Nanobody variants against a cupin domain-containing protein

The target is a cupin domain-containing protein from Burkholderiaceae.

Target sequence: MKKQPEKKDKSAKEEKSAKKEKSPKKGQSTKSSPSKIQSALPYVVNVDNVREIERLNGEHWGSAWKPLTPALDSIPGRLGANLTRLPPGRTACPFHAHAREDEVFFVLSGRGVLRYGNALQEIRAGDCISCPAGMGVAHQLANPFDEDLLFFAVGLNDPHEVCTYPDTGKVMIRSLNKVARLAETPYLDGEPDTPRVLELARSIAGVSVGKSKGKNKKRKR

Starting nanobody, numbered sequentially: EVQLVESGGGLVQPGGSLRLSCAASGFTLENNIIGWFRQAPGQEREFVAWILFETGPTYYSDSAKGRFTISRDNAKNTVYLQMNSLKPEDTGVYFCAKKYAGRNPFGLFDSWGQGTQVTVSS

The two are predicted to dock like this:
């Protein structure tokens, strides 16, 4: 599925590991014409050969992960999996509920804490956590302990996802590429008594806006 | 600091060509999805093309297929959009953007360039 574009949205802060990557030297400035890059994506991936992506914010936010499923990264991707490392003292993302994307986490090593709806419990290696979409039950994993928490994170990828964040009242609408707070309003709030389409229709030759004939009201005395 | 800077926009006649560049700084293009989007006045921003990491597949909107080609040069940390057979409907501000590859818990394009204007008119 195509991802719908959104207005520019700048993160307040992105921390990149300051690492010097060695580019492959084989930049083949080959003479091949600009062709589509279509190579078989690896369907077997060993974590030892995957570069870790790290995104940390302050002392208590963020994690690092290795994308494991490039063969599934078709745009729009339907499913993806990461090996995620959650360092001590951190949580990867806010407490959240998905409208469309089921998620599964499988703990490989370390200890953590799972916040799931109104429940809070420790998690450890061997635990499998199911987070179904569409039920309004938020979840959040955190590591208050002194060793890394390592887990597989598997989830759907949906370009039309809506994610809610109960702690702050935010909503993420992926198709709009926005995170915001919603203000509820009546359906016609702010709409004029004469709809704009009827106002505009007056510019069409021979068109006048019709009016409903009011009924004469007789009041009983 | 992560930055994306577009260049290469301009005025061109229908049927002409332009090559847009998106120069990245503060990160490498590896492990990222880089996309081009465009926005005409009064319209929503729309997807044009994107590329998955160095050797991954490319994807195009229906309006771009067959006319536009996205590519990358990792040595220059730059992504390109070659636009051929341009039409007046292609007029707009073109933005490049990035998001992390894989199952990204954030799920959004989180870095955007300032945009470069493309105008196709006789």
């Amino acid at each position: 599925m195509k991802k719908q574009p959104e207005k520019k949205d700048k993160s307040a802060k992105e921390e990149k590991s300051a690492k010097k990557e060695k580019s492959p030297k084989k930049g083949q400035s080959t003479k091949s014409s600009p062709s589509k890059i279509q190579s078989a994506l690896p369907y077997v991936v060993n974590v030892d050969n995957v570069r870790e992506i790290e995104r940390l914010n302050g002392e208590h936010w963020g994690s690092a992960w290795k994308p494991l499923t490039p063969a599934l990264d078709s745009i729009p991707g339907r499913l993806g999996a990461n090996l995620t490392r959650l360092p001590p003292g951190r949580t990867a993302c806010p407490f959240h509920a998905h409208a469309r994307e089921d998620e599964v986490f499988f703990v490989l090593s370390g200890r953590g804490v799972l916040r799931y709806g109104n429940a809070l419990q420790e998690i450890r290696a061997g635990d499998c956590i199911s987070c179904p979409a569409g039920m309004g039950v938020a979840h959040q994993l955190a590591n208050p302990f002194d060793e890394d928490l390592l887990f597989f994170a598997v989830g759907l990828n949906d370009p039309h996802e809506v994610c809610t964040y109960p702690d702050t009242g935010k909503v993420m609408i992926r198709s709009l590429n926005k995170v915001a707070r919603l203000a509820e309003t009546p359906y016609l709030d702010g709409e004029p008594d004469t709809p704009r389409v009827l106002e505009l229709a007056r510019s069409i030759a021979g068109v006048s806006v019709g009016k409903s004939k009011g009924k004469n009201k007789k009041r009983k005395r | 600091e992560v930055q994306l800077v577009e260049s290469g926009g301009g005025l061109v006649q229908p049927g002409g060509s332009l090559r847009l560049s998106c120069a990245a700084s503060g990160f490498t293009l590896e492990n990222n999805i880089i996309g081009w989007f465009r926005q005409a006045p009064g319209q929503e921003r729309e997807f044009v093309a994107w590329i998955l990491f160095e050797t991954g597949p490319t994807y195009y909107s229906d309006s771009a297929k067959g006319r536009f080609t996205i590519s990358r040069d990792n040595a220059k940390n730059t992504v390109y959009l070659q636009m051929n057979s341009l039409k007046p409907e292609d007029t707009g501000v073109y933005f490049c953007a990035k998001k992390y590859a894989g199952r990204n818990p954030f799920g959004l394009f989180d870095s955007w360039g300032q945009g470069t204007q493309v105008t196709v008119s006789s």

All structures and binding outcomes here are computed predictions, not measurements.

1. Q: The starting nanobody is our working design. Its Gly56 in CDR2 has no steady target contact, while Leu108 in CDR3 rests against target Met172, Arg174 and Asn177. If only variants that improve predicted binding are kept, does Gly56Thr+Leu108Val qualify?
A: It doesn't; predicted binding goes down. No reliable bound arrangement emerges. The shorter valine may fail to fill leucine's place, but the two substitutions cannot be judged separately.

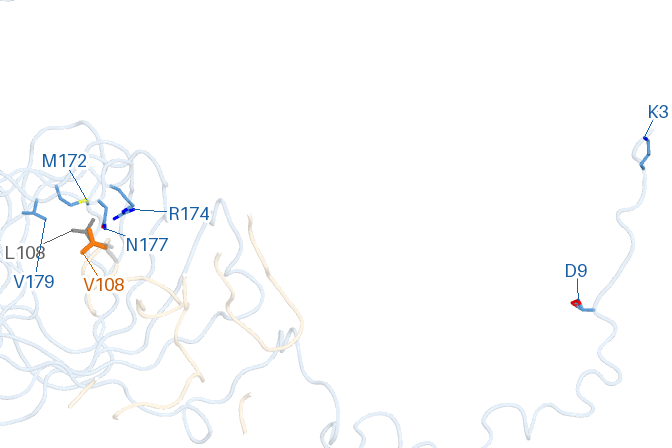
Binder Leu108Val, with the old side chain gray, the new one orange, and target residues including Met172, Arg174 and Asn177 blue. Here and below, any dashes link polar atoms that lie close in one sampled model; only those that persist from model to model count as bonds in the text.

2. Q: Binder Tyr59 in CDR2 grazes target Ser74. How does Tyr59Leu alter the interaction?
A: The predicted interaction is diminished, and the binder's placement becomes uncertain. So faint a contact does not explain the loss, though the aromatic ring may help support the binding surface.

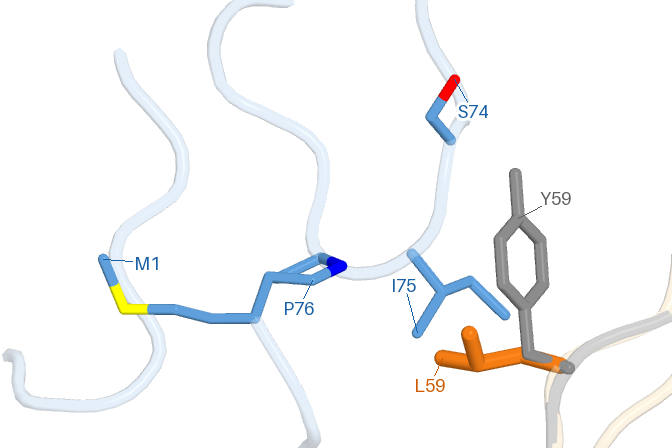
Binder Tyr59Leu, laid onto the earlier pose, with target Ser74, Ile75 and Pro76.

3. Q: In CDR3, binder Phe106 lies against target Arg55, and binder Phe109 meets target Asn177 through packing and a backbone hydrogen bond. Would switching to Phe106Arg+Phe109Tyr improve the working design?
A: No, the predicted change is lateral, and it is not kept. Tyr109 retains the backbone bond, while Arg106 puts a positive charge beside target Arg55. The binder shifts: its Tyr100 reaches target Arg55 and its Arg103 pairs with target Glu101, but its Gly107 loses a backbone bond to target Arg174. Gains and penalties may cancel.

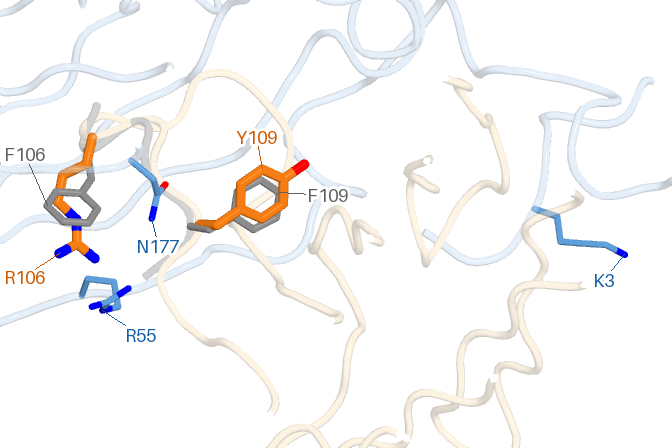
Binder Phe106Arg+Phe109Tyr with target Arg55 and Asn177.

4. Q: Binder Phe27 in CDR1 has no consistent target partner, and Thr55 in CDR2 makes a backbone hydrogen bond to target Ser39. Does Phe27Tyr+Thr55Asp qualify as an improvement?
A: It doesn't; predicted binding falls, with no dependable model of the complex. Either substitution could disturb its loop, so the cause is unresolved.

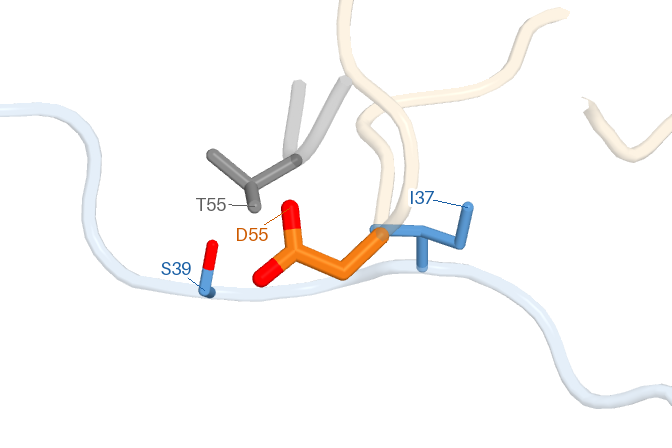
Binder Thr55Asp, laid onto the earlier pose, with target Ile37 and Ser39.

5. Q: Neither binder Asn31 in CDR1 nor Pro105 in CDR3 touches the target steadily. How does Asn31Asp+Pro105Gln alter the interaction?
A: The predicted interaction is greatly enhanced, and this becomes the working design. Asp31 forms a salt bridge with target Arg51 and touches Ile53, while Gln105 meets target Cys93. In the shifted pose, binder Tyr100 gains target Arg55, binder Ala101 makes a backbone bond to target Trp65, and binder Arg103 pairs with target Glu101. Binder Leu52 and Gly107 lose their links to target Asp73 and Arg174, respectively. Charge pairing and release of proline's backbone constraint may both help, but this variant cannot divide the credit.

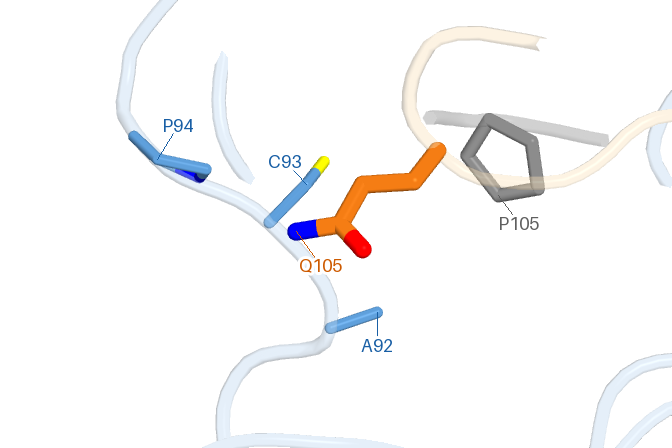
Binder Pro105Gln with target Ala92, Cys93 and Pro94.

6. Q: Binder Asp31 now pairs with target Arg51 and leans on Ile53. Would adopting Asp31Tyr improve the working design?
A: No, it is a predicted setback. Tyrosine lies against target Arg51, Ile53 and Pro67 and hydrogen-bonds to the Arg51 backbone. The binder's CDR2 contacts rearrange, and its Glu30 takes over the pairing with target Arg51. Apparently, neither this nor the extra packing replaces a negative charge at position 31.

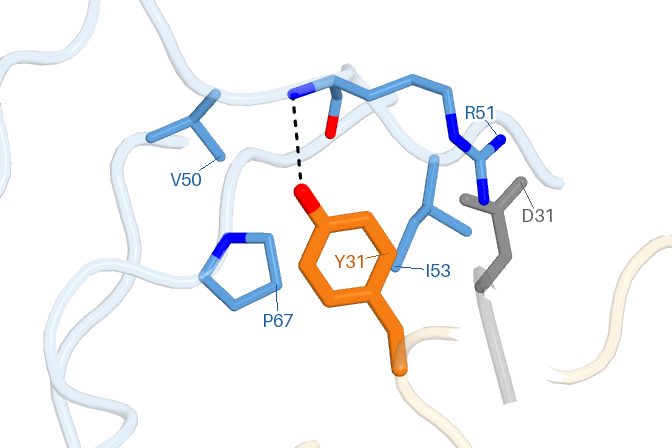
Binder Asp31Tyr with target Arg51, Ile53 and Pro67.

7. Q: Binder Pro57 in CDR2 sits against target Leu41 and Ser74. With a budget only for improvements, does Pro57Asn qualify?
A: It doesn't; predicted binding is flat. Asparagine only brushes target Pro70 and Asp73, while a shift lets binder Glu54 pair with target Arg51. That salt bridge may offset the lost packing.

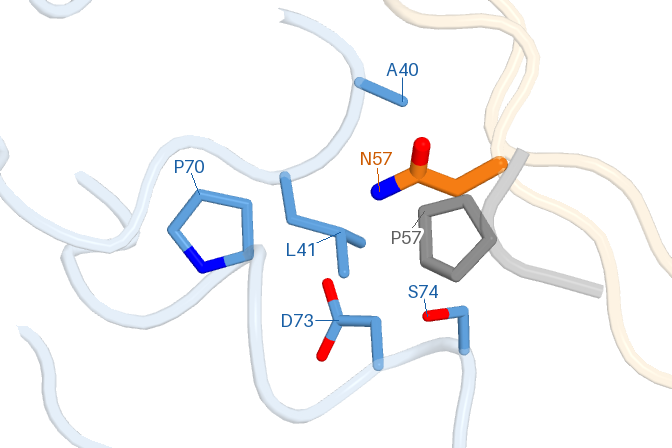
Binder Pro57Asn with target Leu41, Pro70, Asp73 and Ser74.

8. Q: Binder Asp31 still engages target Arg51 and Ile53. What does Asp31Leu do to the interaction?
A: The modelled interaction is diminished. Leucine touches both residues but cannot form a salt bridge, and binder Glu30 again pairs with target Arg51 instead. Since leucine is close to aspartate in size, this result and the tyrosine variant together suggest that charge matters here.

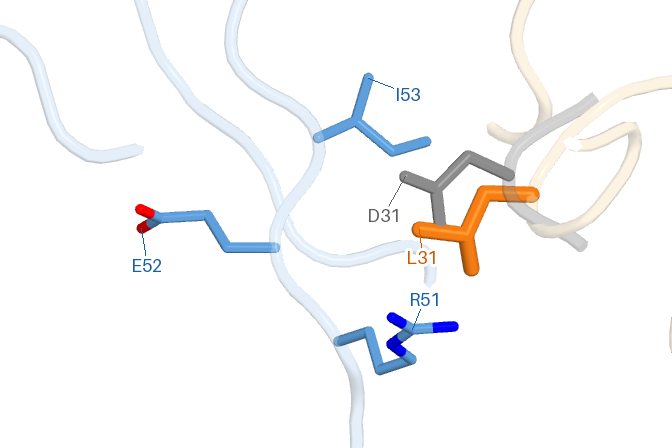
Binder Asp31Leu, with the old binder laid onto the new pose, and target Arg51, Glu52 and Ile53.

9. Q: Binder Leu108 nestles among target Met172, Arg174 and Asn177. Would swapping to Leu108His improve the working design?
A: No, it is a large predicted setback. The binder can no longer be placed with confidence. Leucine probably suits the methionine and the nonpolar stem of the arginine better than a polar ring does. The earlier valine variant fits a need for leucine's shape too, although it carries a second substitution.

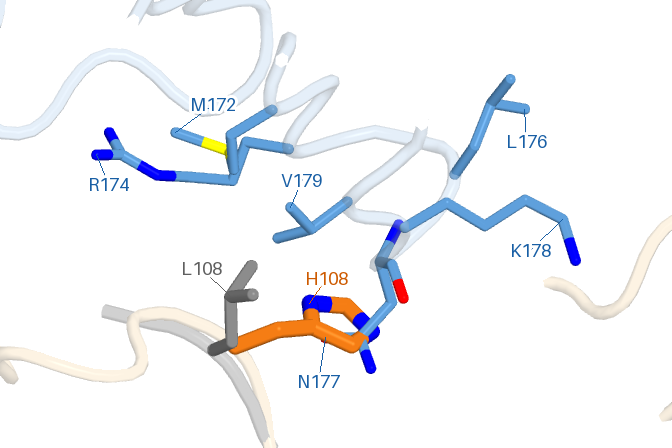
Binder Leu108His, laid onto the earlier pose, with target Met172, Arg174 and Asn177.

10. Q: Binder Arg103 in CDR3 forms salt bridges with target Glu101 and Glu103, hydrogen-bonds with Asn82 and Leu156, and contacts Gly80, Gly155 and Asn157. Does Arg103His make the cut?
A: It doesn't; predicted binding drops. Histidine keeps the backbone bond to target Asn82 and the packing against Gly80 and Gly155, but loses the salt bridges. Shorter and mostly uncharged, it seems a poor match for this acidic site.

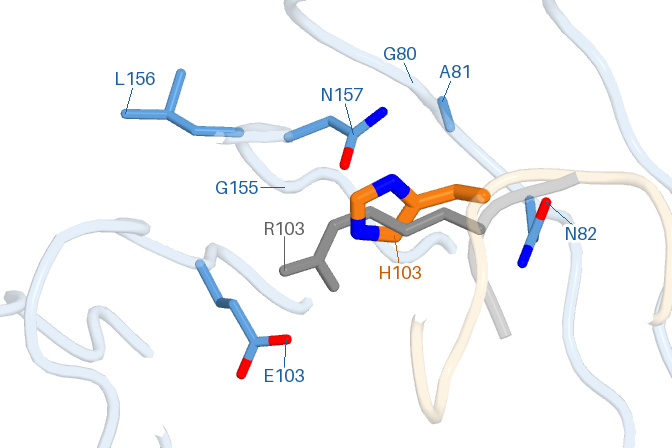
Binder Arg103His with target Gly80, Asn82, Glu103 and Gly155.

11. Q: Binder Gly102 in CDR3 lightly touches target Trp65, Pro67, Asp73 and Asn82. How does Gly102Thr alter the interaction?
A: The predicted interaction is sharply diminished. Threonine presses on target Trp65 and the pose moves. Binder Leu52 regains target Asp73, but binder Arg103 loses its bonds to target Glu101 and Leu156, and binder Leu108 leaves target Arg174. A branched side chain probably crowds this spot or bends the loop, displacing its anchors.

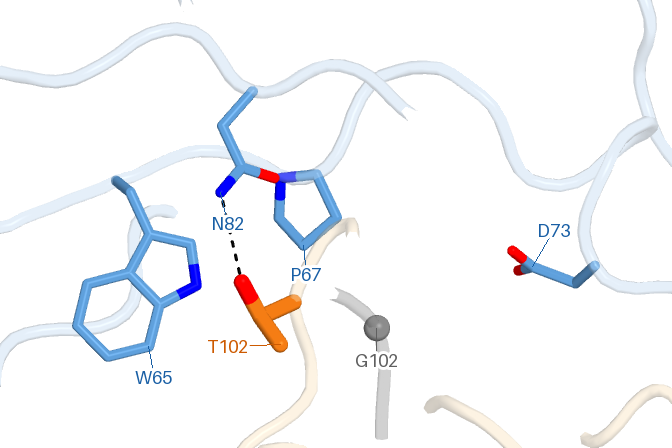
Binder Gly102Thr with target Trp65, Pro67, Asp73 and Asn82.

12. Q: Binder Asp110 in CDR3 forms a salt bridge with target Arg55. Would Asp110Gln give a better working design?
A: No, the prediction is a setback. The pose shifts, and neutral glutamine only skims target Arg55. Lost charge attraction is the likely reason.

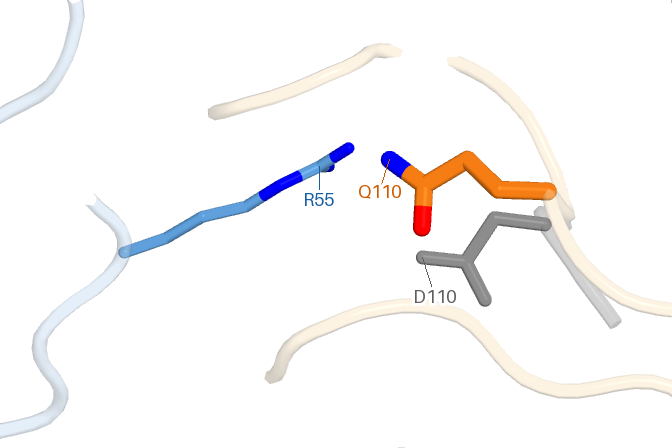
Binder Asp110Gln with target Arg55.

13. Q: Binder Pro57 still rests on target Leu41 and Ser74. Does Pro57Ala qualify as an improvement?
A: It qualifies; predicted binding goes up, and this becomes the working design. Alanine keeps target Leu41. As the binder resettles, its Trp50, Leu52 and Glu54 engage target Ser74, Asp73 and Arg51, respectively, while its Arg103 loses target Asn157 and its Asp110 loses the bridge to target Arg55. The asparagine variant also gains the Glu54 pairing, so alanine's advantage may lie in allowing a shift while preserving nonpolar contact.

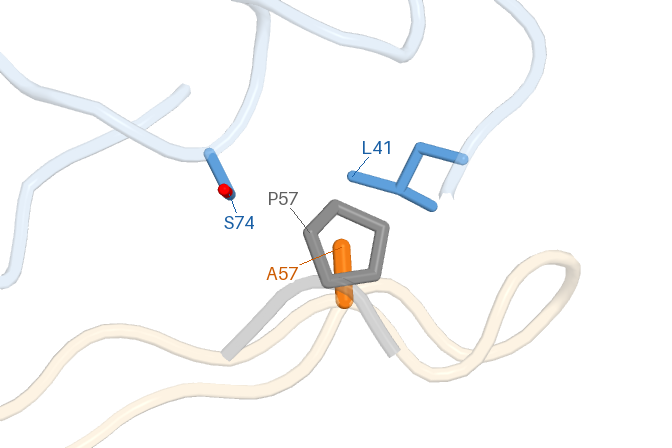
Binder Pro57Ala, with the old binder laid onto the new pose, and target Leu41 and Ser74.

14. Q: Binder Leu52 in CDR2 lies against target Asp73 and Ser74. How does Leu52Ile alter the interaction?
A: The predicted interaction is enhanced, and the substitution is kept. Isoleucine touches the same residues, while binder Thr58 gains a backbone hydrogen bond to target Ser74. Branching nearer the backbone may seat CDR2 more favorably.

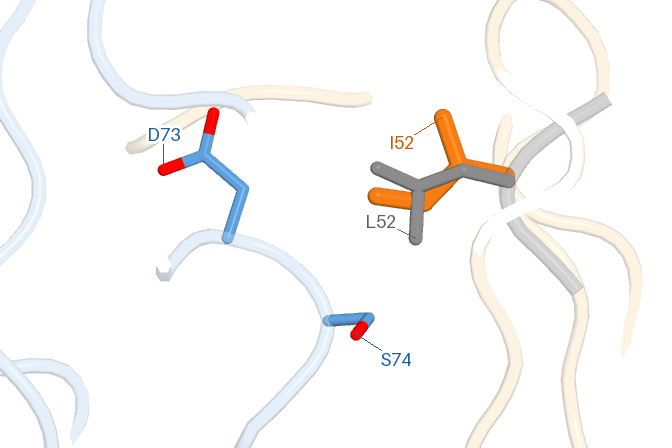
Binder Leu52Ile with target Asp73 and Ser74.

The best design overall carries Asn31Asp+Leu52Ile+Pro57Ala+Pro105Gln. It has a confidently modelled interface and is predicted to bind far better than the start.

Final sequence: EVQLVESGGGLVQPGGSLRLSCAASGFTLEDNIIGWFRQAPGQEREFVAWIIFETGATYYSDSAKGRFTISRDNAKNTVYLQMNSLKPEDTGVYFCAKKYAGRNQFGLFDSWGQGTQVTVSS

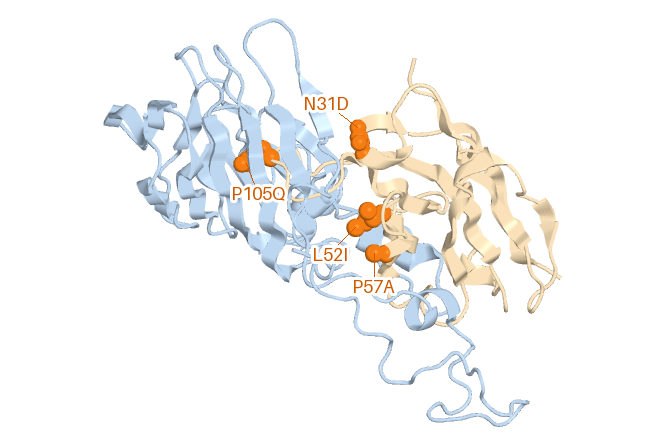
The final complex, with the target pale blue, the binder pale orange, and side chains that differ from the start as orange spheres.

The predictions favor a binder anchored through CDR3. That means a long, positive Arg103 for target Glu101 and Glu103, a nonpolar Leu108 beside target Met172, and a tiny Gly102 next to target Trp65. They also favor acidic side chains facing the target's arginines: Asp31 and Glu54 at Arg51, and Asp110 at Arg55, a bridge present again in the final model. In that model, aromatic Tyr100 covers target Ile53, Arg55 and Trp65, and binder Gln105 hydrogen-bonds to target His96 and Glu103, though neither binder position is tested alone.

In CDR2, the predictions prefer Ile52, a small Ala57 and an aromatic Tyr59 against target Leu41 and the loop from Asp73 to Pro76. They argue against removing the charge at binder positions 31, 103 or 110, and most strongly against adding bulk at 102 or placing a polar ring at 108.